Engineer: A leucine sits on a helix in this site, with an aspartate next to it and an arginine one turn along. The target is a bacterial toxin of the death-on-curing family, from a type II toxin-antitoxin system.

Its sequence is: MTYTYLTVEQVLEIHSDQIKQTGGSPGIIAMGALESALARPRLGYYHSLIEEATAFLESLATNHPFLDGNKRVAFLATDLFLRLNGFSINCDADEANRFIRNILEDRQDRFDRVRNWLKAHVVPTPS

The starting minibinder, 63 residues long, is: MSDEELELAPIKEEVAKRIQEKLNGNVEEILTMLRERRKDGTSDVYALVLDKDGRIRFFRIRV

Folding the sequences together gives this model.
Amino acid sequence: MTYTYLTVEQVLEIHSDQIKQTGGSPGIIAMGALESALARPRLGYYHSLIEEATAFLESLATNHPFLDGNKRVAFLATDLFLRLNGFSINCDADEANRFIRNILEDRQDRFDRVRNWLKAHVVPTPS
Amino acid sequence: MSDEELELAPIKEEVAKRIQEKLNGNVEEILTMLRERRKDGTSDVYALVLDKDGRIRFFRIRV
């Protein structure tokens, strides 16, 4: 099973773009938190692209690697990961924002809630 | 601005222009761009774009 994964440098580039667009504070609070989020999908506990994307999204959103932009980076990096592997998240930006906010506000069954949301919204990338 | 940011700005401007052309101006926001350098000196730029209909569009553009 050979998925295409993002690198630390690529996620940092996504973050830099978001800060440039929004005017938020640049900065990495915890490089280890970012590295952990990127490593988690590869630990061998996950059995599908959806589950790996779930682990990636949850870790980026909750590990708080950056000073600003963690939620938006978590969503965009996960969507890019999926698209590099032939899938995409089918929702609008407002729905995405509500989903990420809900995940952060409630810890109960978070992995399962993220996985179920992704299963409902992930589709093959249109040609 | 870092040297890397100065190098990337012209590339990202060109990709943004091509995206505007591909969507006939139906661009609300370019959400992010991600450059992958190739061994031959060219780059692939992956872009996520919010269109004015609220859809997220994806482009891979070689520069």

How does the binder meet that leucine?

Analyst: Every structure and outcome here is computed, with nothing measured at the bench. The leucine is target L80, and binder L34, L48 and F58 rest against it. The binder's first strand makes hydrogen bonds to target D17, Q18 and Q21, while K12 on the binder's helix forms salt bridges with target E13 and D17. Each round is compared with the working design, the best so far.

Engineer: Consider L8F/K12Y/L34K in the binder. Does it raise, lower or preserve binding?

Analyst: It lowers predicted binding. Binder L8 only grazes target E13, but the other changes remove K12's positive charge and put a charge where L34 meets target Q10 and L80. Either could hurt, but the variant has no reliable placement and the three effects can't be separated.

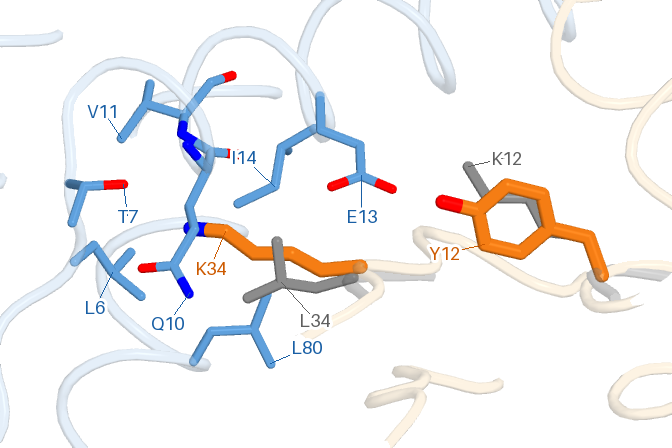
L34K and K12Y are overlaid on the earlier pose near target Q10, E13, I14 and L80, with old side chains gray, new ones orange and target residues blue. Throughout, dashed lines are the polar contacts of just the one model drawn; the description keeps to bonds found in a majority of the models.

Engineer: Predict the effect of G54R on complex formation.

Analyst: It is predicted to be favoured, and G54R enters the working design. The glycine, on the third strand, hardly reaches target D92 and A93. Arginine makes a backbone-to-backbone hydrogen bond with A93 and a salt bridge with target D94. These plausibly anchor the strand, although binder E29 also trades its salt bridge with target R72 for contact with target Q21.

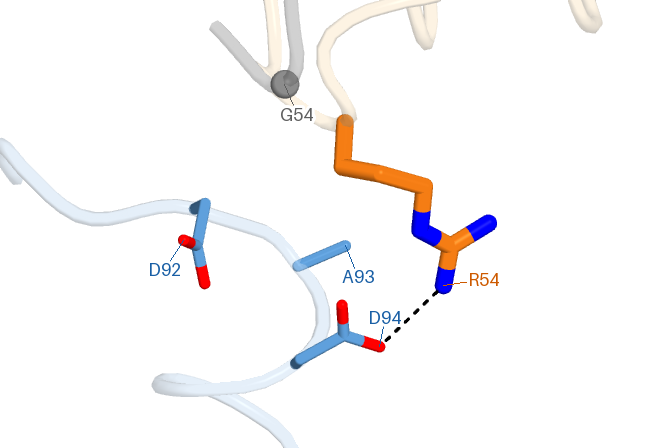
G54R is shown with target D92, A93 and D94.

Engineer: Is the L34H variant a poorer binder than the working design?

Analyst: Yes, it is predicted to be far poorer. The leucine nestles among target Q10, E13, I14 and L80, and with histidine no dependable arrangement emerges. A polar ring probably suits the hydrophobic I14 and L80 badly.

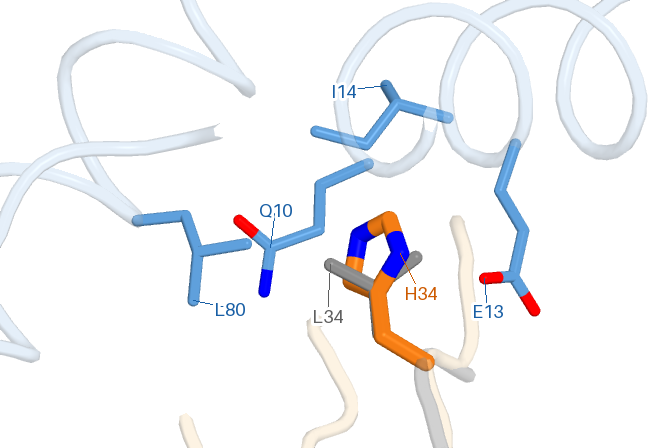
L34H is shown with target Q10, E13, I14 and L80.

Engineer: Would dropping L31P mean missing a better binder?

Analyst: No, drop it; predicted binding declines steeply. Binder L31 hydrogen bonds through its backbone to target Q18 and Q21 and leans on target L76. Proline lacks an amide hydrogen and tends to distort strands, which may be why this variant can't be placed with confidence.

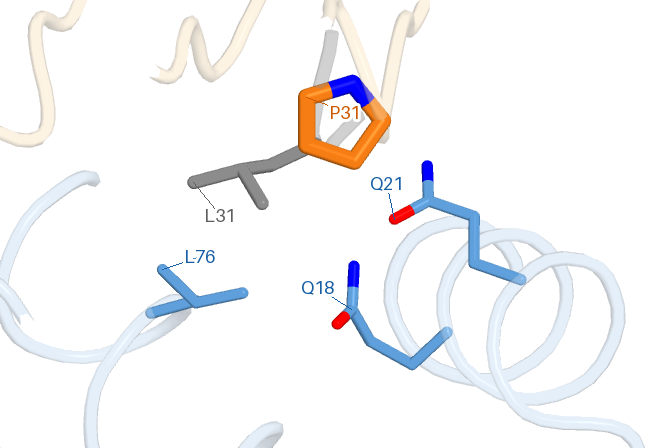
L31P is overlaid on the earlier pose beside target Q18, Q21 and L76.

Engineer: Does F58W raise, lower or preserve binding?

Analyst: It lowers modelled binding. Both rings lie against target L80 and R83, and the variant even adds contacts, from binder E29 to target R72 and binder I56 to target F75. The contacts don't explain the decline.

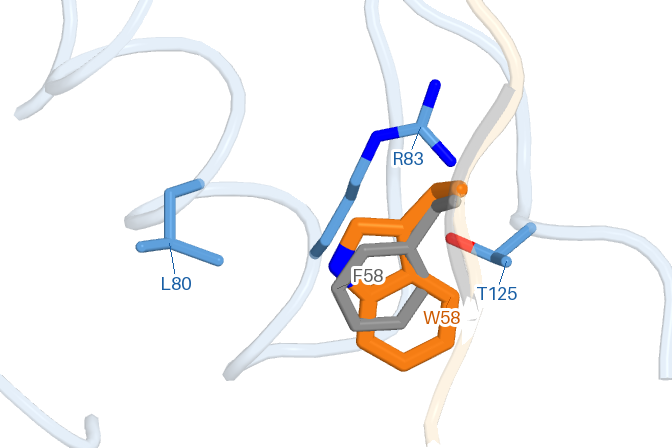
F58W is shown with target L80, R83 and T125.

Engineer: What is the prediction for complex formation with K12G?

Analyst: It is predicted to be strongly disfavoured. In the current model binder K12 only brushes target E13 and D17, yet glycine leaves the docking uncertain. Losing a positive charge near those acids may matter, and glycine may also loosen the binder's helix.

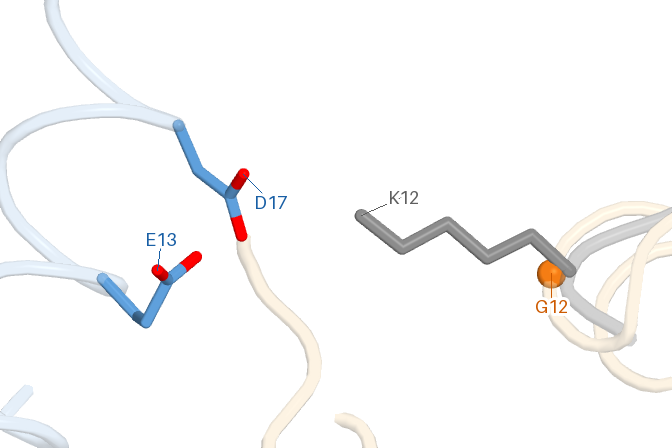
K12G is shown with target E13 and D17.

Engineer: Is I30M a poorer binder than the working design?

Analyst: No, it is predicted to be better, and it is carried forward. Either residue makes the same backbone hydrogen bond to target Q21. Neighbouring binder E29 regains its salt bridge with target R72, so the benefit may be indirect; the methionine's own contacts don't account for it.

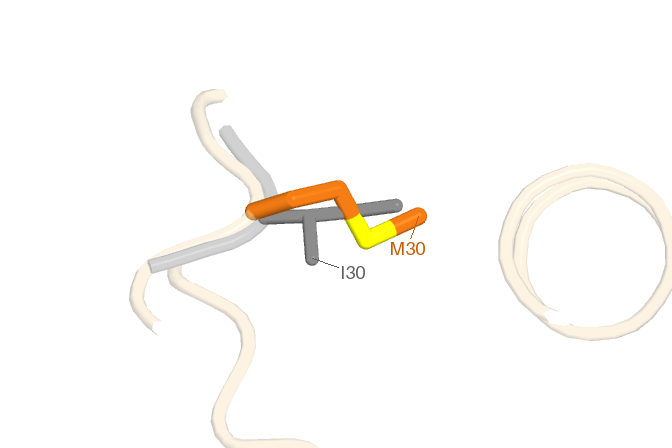
I30M is shown with no target residue close enough to draw.

Engineer: If K12Q leaves the panel, is a better binder lost?

Analyst: No, expected binding falls sharply. In this working design, binder K12 forms salt bridges with target E13 and D17, whereas the glutamine variant has no trustworthy pose. Glutamine is polar and comfortable in a helix, so the missing charge is the likelier cause.

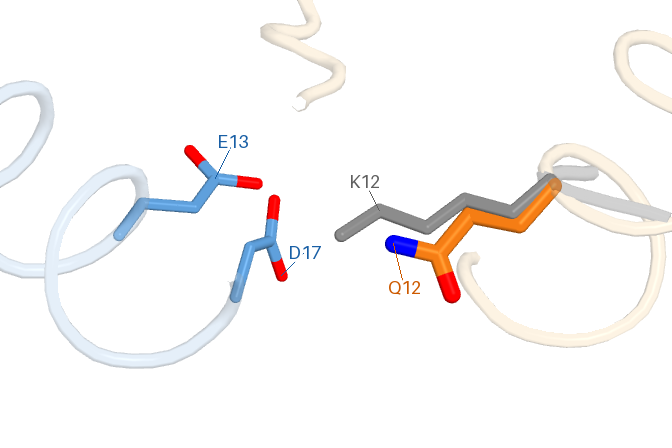
K12Q is shown with target E13 and D17.

Engineer: Consider T32M. Does binding rise, fall or hold?

Analyst: Computed binding falls a long way. Threonine hydrogen bonds to target D17, while methionine lies against target I14 and L80. Binder L50 gains contact with target A93, but binder E29, L34 and R55 lose their packing against target Q21, L80 and D92, respectively. Methionine's new contacts apparently don't repay what it disturbs.

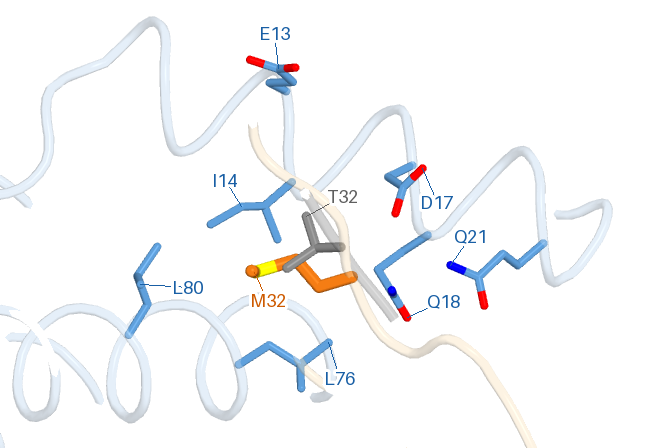
T32M is shown with target residues including I14, D17, Q21 and L80.

Engineer: Predict how L48M affects complex formation.

Analyst: It is predicted to be heavily disfavoured. The leucine, on the second strand, touches target L76 and R83, while methionine touches target L76, D79 and L80. The binder shifts, losing its K12 salt bridge to target D17, its R55 contact with target D92 and its I56 backbone hydrogen bond to target R83. That displacement probably outweighs the new packing.

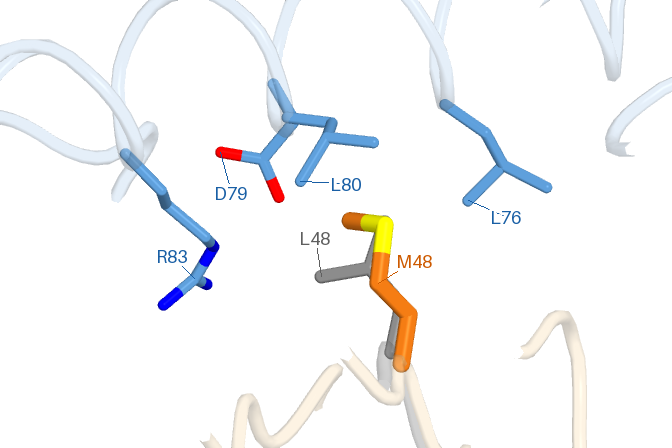
L48M is shown with target L76, D79, L80 and R83.

Engineer: Does R54H make a poorer binder than the working design?

Analyst: Yes, a much poorer one in the predictions. The backbone bond to target A93 survives, but the salt bridge to target D94 becomes an ordinary hydrogen bond. Histidine is mostly uncharged at neutral pH, which suggests that charge is much of arginine's value here.

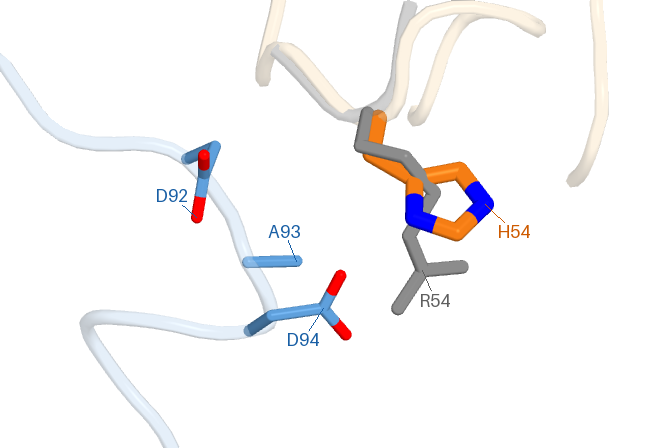
R54H is shown with target D92, A93 and D94.

Engineer: Would setting Y46I aside cost us a better binder?

Analyst: No, predicted binding declines. The tyrosine rests on target L84, while isoleucine scarcely reaches target L80 or L84. Binder L48 picks up contact with L80, but that seems not to make up for the ring's lost reach.

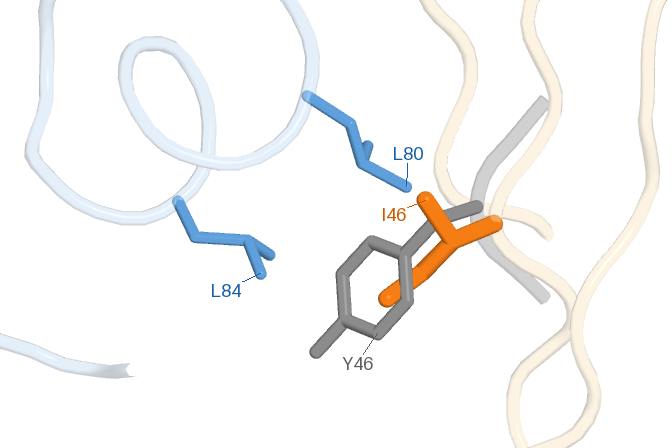
Y46I is shown with target L80 and L84.

Engineer: Take F58L. Does it raise, lower or preserve binding?

Analyst: It greatly lowers predicted binding. Phenylalanine covers target L80 and R83, and the leucine variant finds no convincing placement. Since tryptophan also falls short, this spot appears to prefer an aromatic ring of phenylalanine's size.

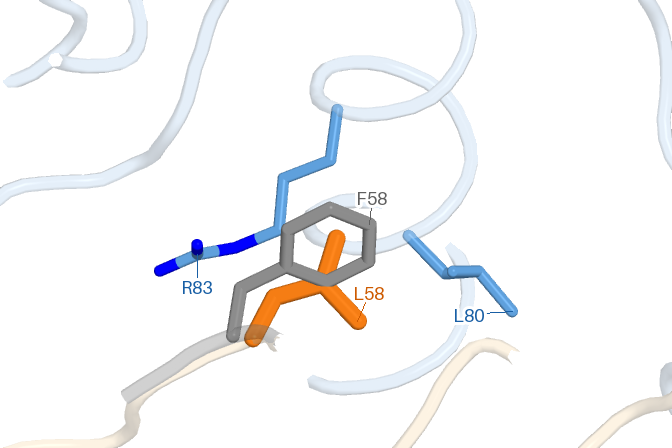
F58L is shown with target L80 and R83.

Engineer: How should L34V affect complex formation?

Analyst: It is predicted to be favoured, so L34V joins the working design. Valine keeps leucine's contacts with target Q10, E13, I14 and L80. Binder R35 gains a backbone hydrogen bond to E13, while binder K12 loses its salt bridge to that residue. A smaller hydrophobic side chain that favours strands may let this stretch of backbone sit better.

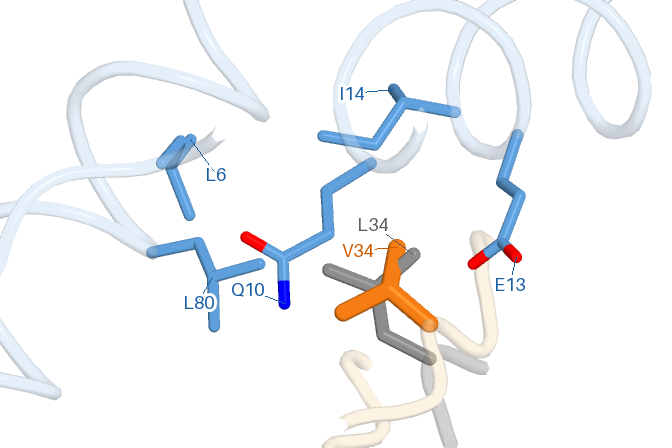
L34V is shown with target Q10, E13, I14 and L80.

Engineer: Is V34L/R38G/K39R a poorer binder than the working design?

Analyst: Yes, it is expected to be far poorer. Binder V34 sits against target Q10, E13, I14 and L80, whereas binder R38 and K39 have no lasting target contact. The variant's pose is unresolved. Restoring leucine undoes the previous gain, but the contacts don't explain so large a drop or show each change's share.

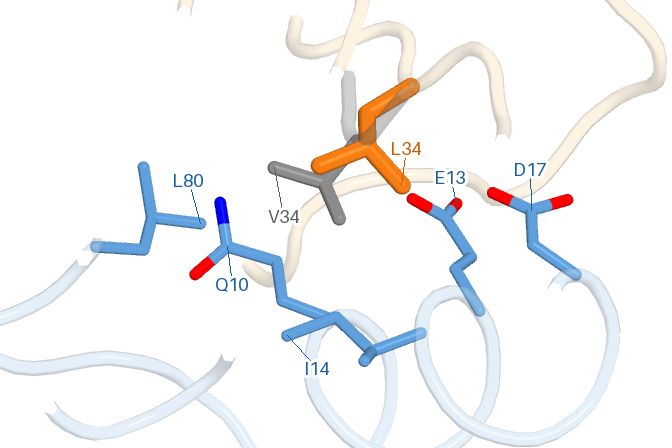
V34L is overlaid on the earlier pose near target Q10, E13, I14, D17 and L80.

Engineer: Would dropping P10R/T32Y/I56Y mean missing a better binder?

Analyst: Yes, keep it; it is predicted to bind better and becomes the working design. Binder position 10 makes no steady contact before or after. Binder Y32 gives up threonine's hydrogen bond to target D17 and covers target I14, L76 and L80. At binder position 56, a backbone bond to target R83 gives way to tyrosine packing across target F75, C91, D92, A93 and A96.

Elsewhere, binder K12 regains target E13 and binder Y46 reaches target L80, while binder L31 loses its bond to target Q21 and binder L48 leaves target L76 and R83. Broader aromatic coverage is a plausible reason for the gain, though no single change can take the credit. The contrast with T32M suggests that the D17 bond is dispensable in some settings.

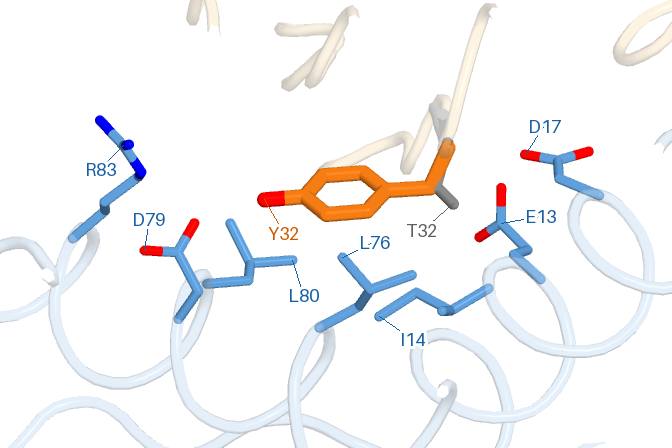
T32Y is shown with target residues including I14, D17, L76 and L80.

Engineer: Consider K12R. Does it raise, lower or preserve binding?

Analyst: It roughly preserves predicted binding, and the working design keeps lysine. Lysine pairs with target E13 and D17, while arginine pairs only with D17 and comes near the like charge of target K20. Binder Y32 also gains contact with D17. Alongside the glycine and glutamine results, this points to positive charge as the main requirement.

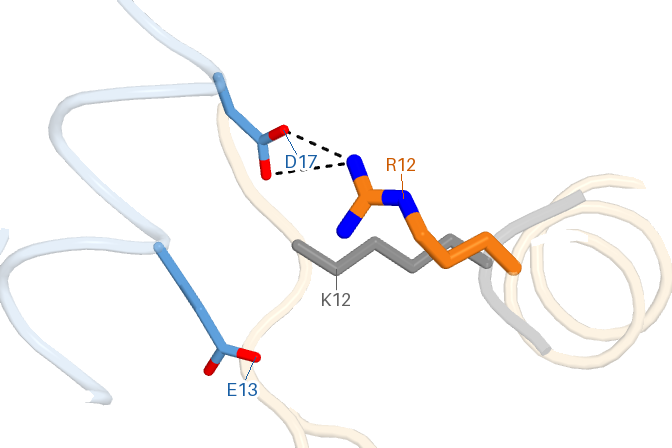
K12R is shown with target E13 and D17.

Engineer: Which design is best overall?

Analyst: The one carrying P10R/I30M/T32Y/L34V/G54R/I56Y. It is predicted to bind far better than the start, with a confidently modelled interface.

Its sequence is: MSDEELELARIKEEVAKRIQEKLNGNVEEMLYMVRERRKDGTSDVYALVLDKDRRYRFFRIRV

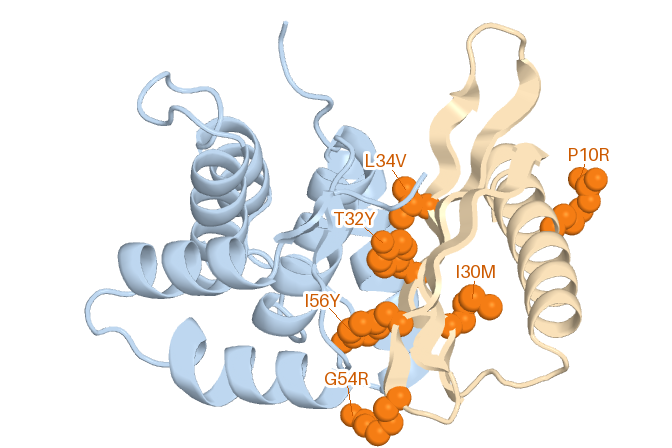
The final complex is shown with the target pale blue, the binder pale orange and side chains that differ from the start as orange spheres.

Engineer: What does this target want from a binder?

Analyst: The predictions favour hydrophobic cover around target L80, with positive charges facing the acids on either side. That means lysine or arginine at binder position 12 for target D17, and arginine at binder 54 for target D94. For the cover, they favour the binder's compact V34 against target I14 and L80, its Y46 against target L80 and L84, and its F58 against target L80 and R83. Binder Y32 and Y56 extend that surface, though they are supported only together with R10, and binder M30 seems to help indirectly.

They also favour a first strand whose backbone can hydrogen bond to target E13, D17 and Q18. In the binder, they argue against proline at 31, uncharged residues at 12 or 54, polar ones at 34, methionine at 32 or 48, isoleucine at 46, and leucine or tryptophan at 58.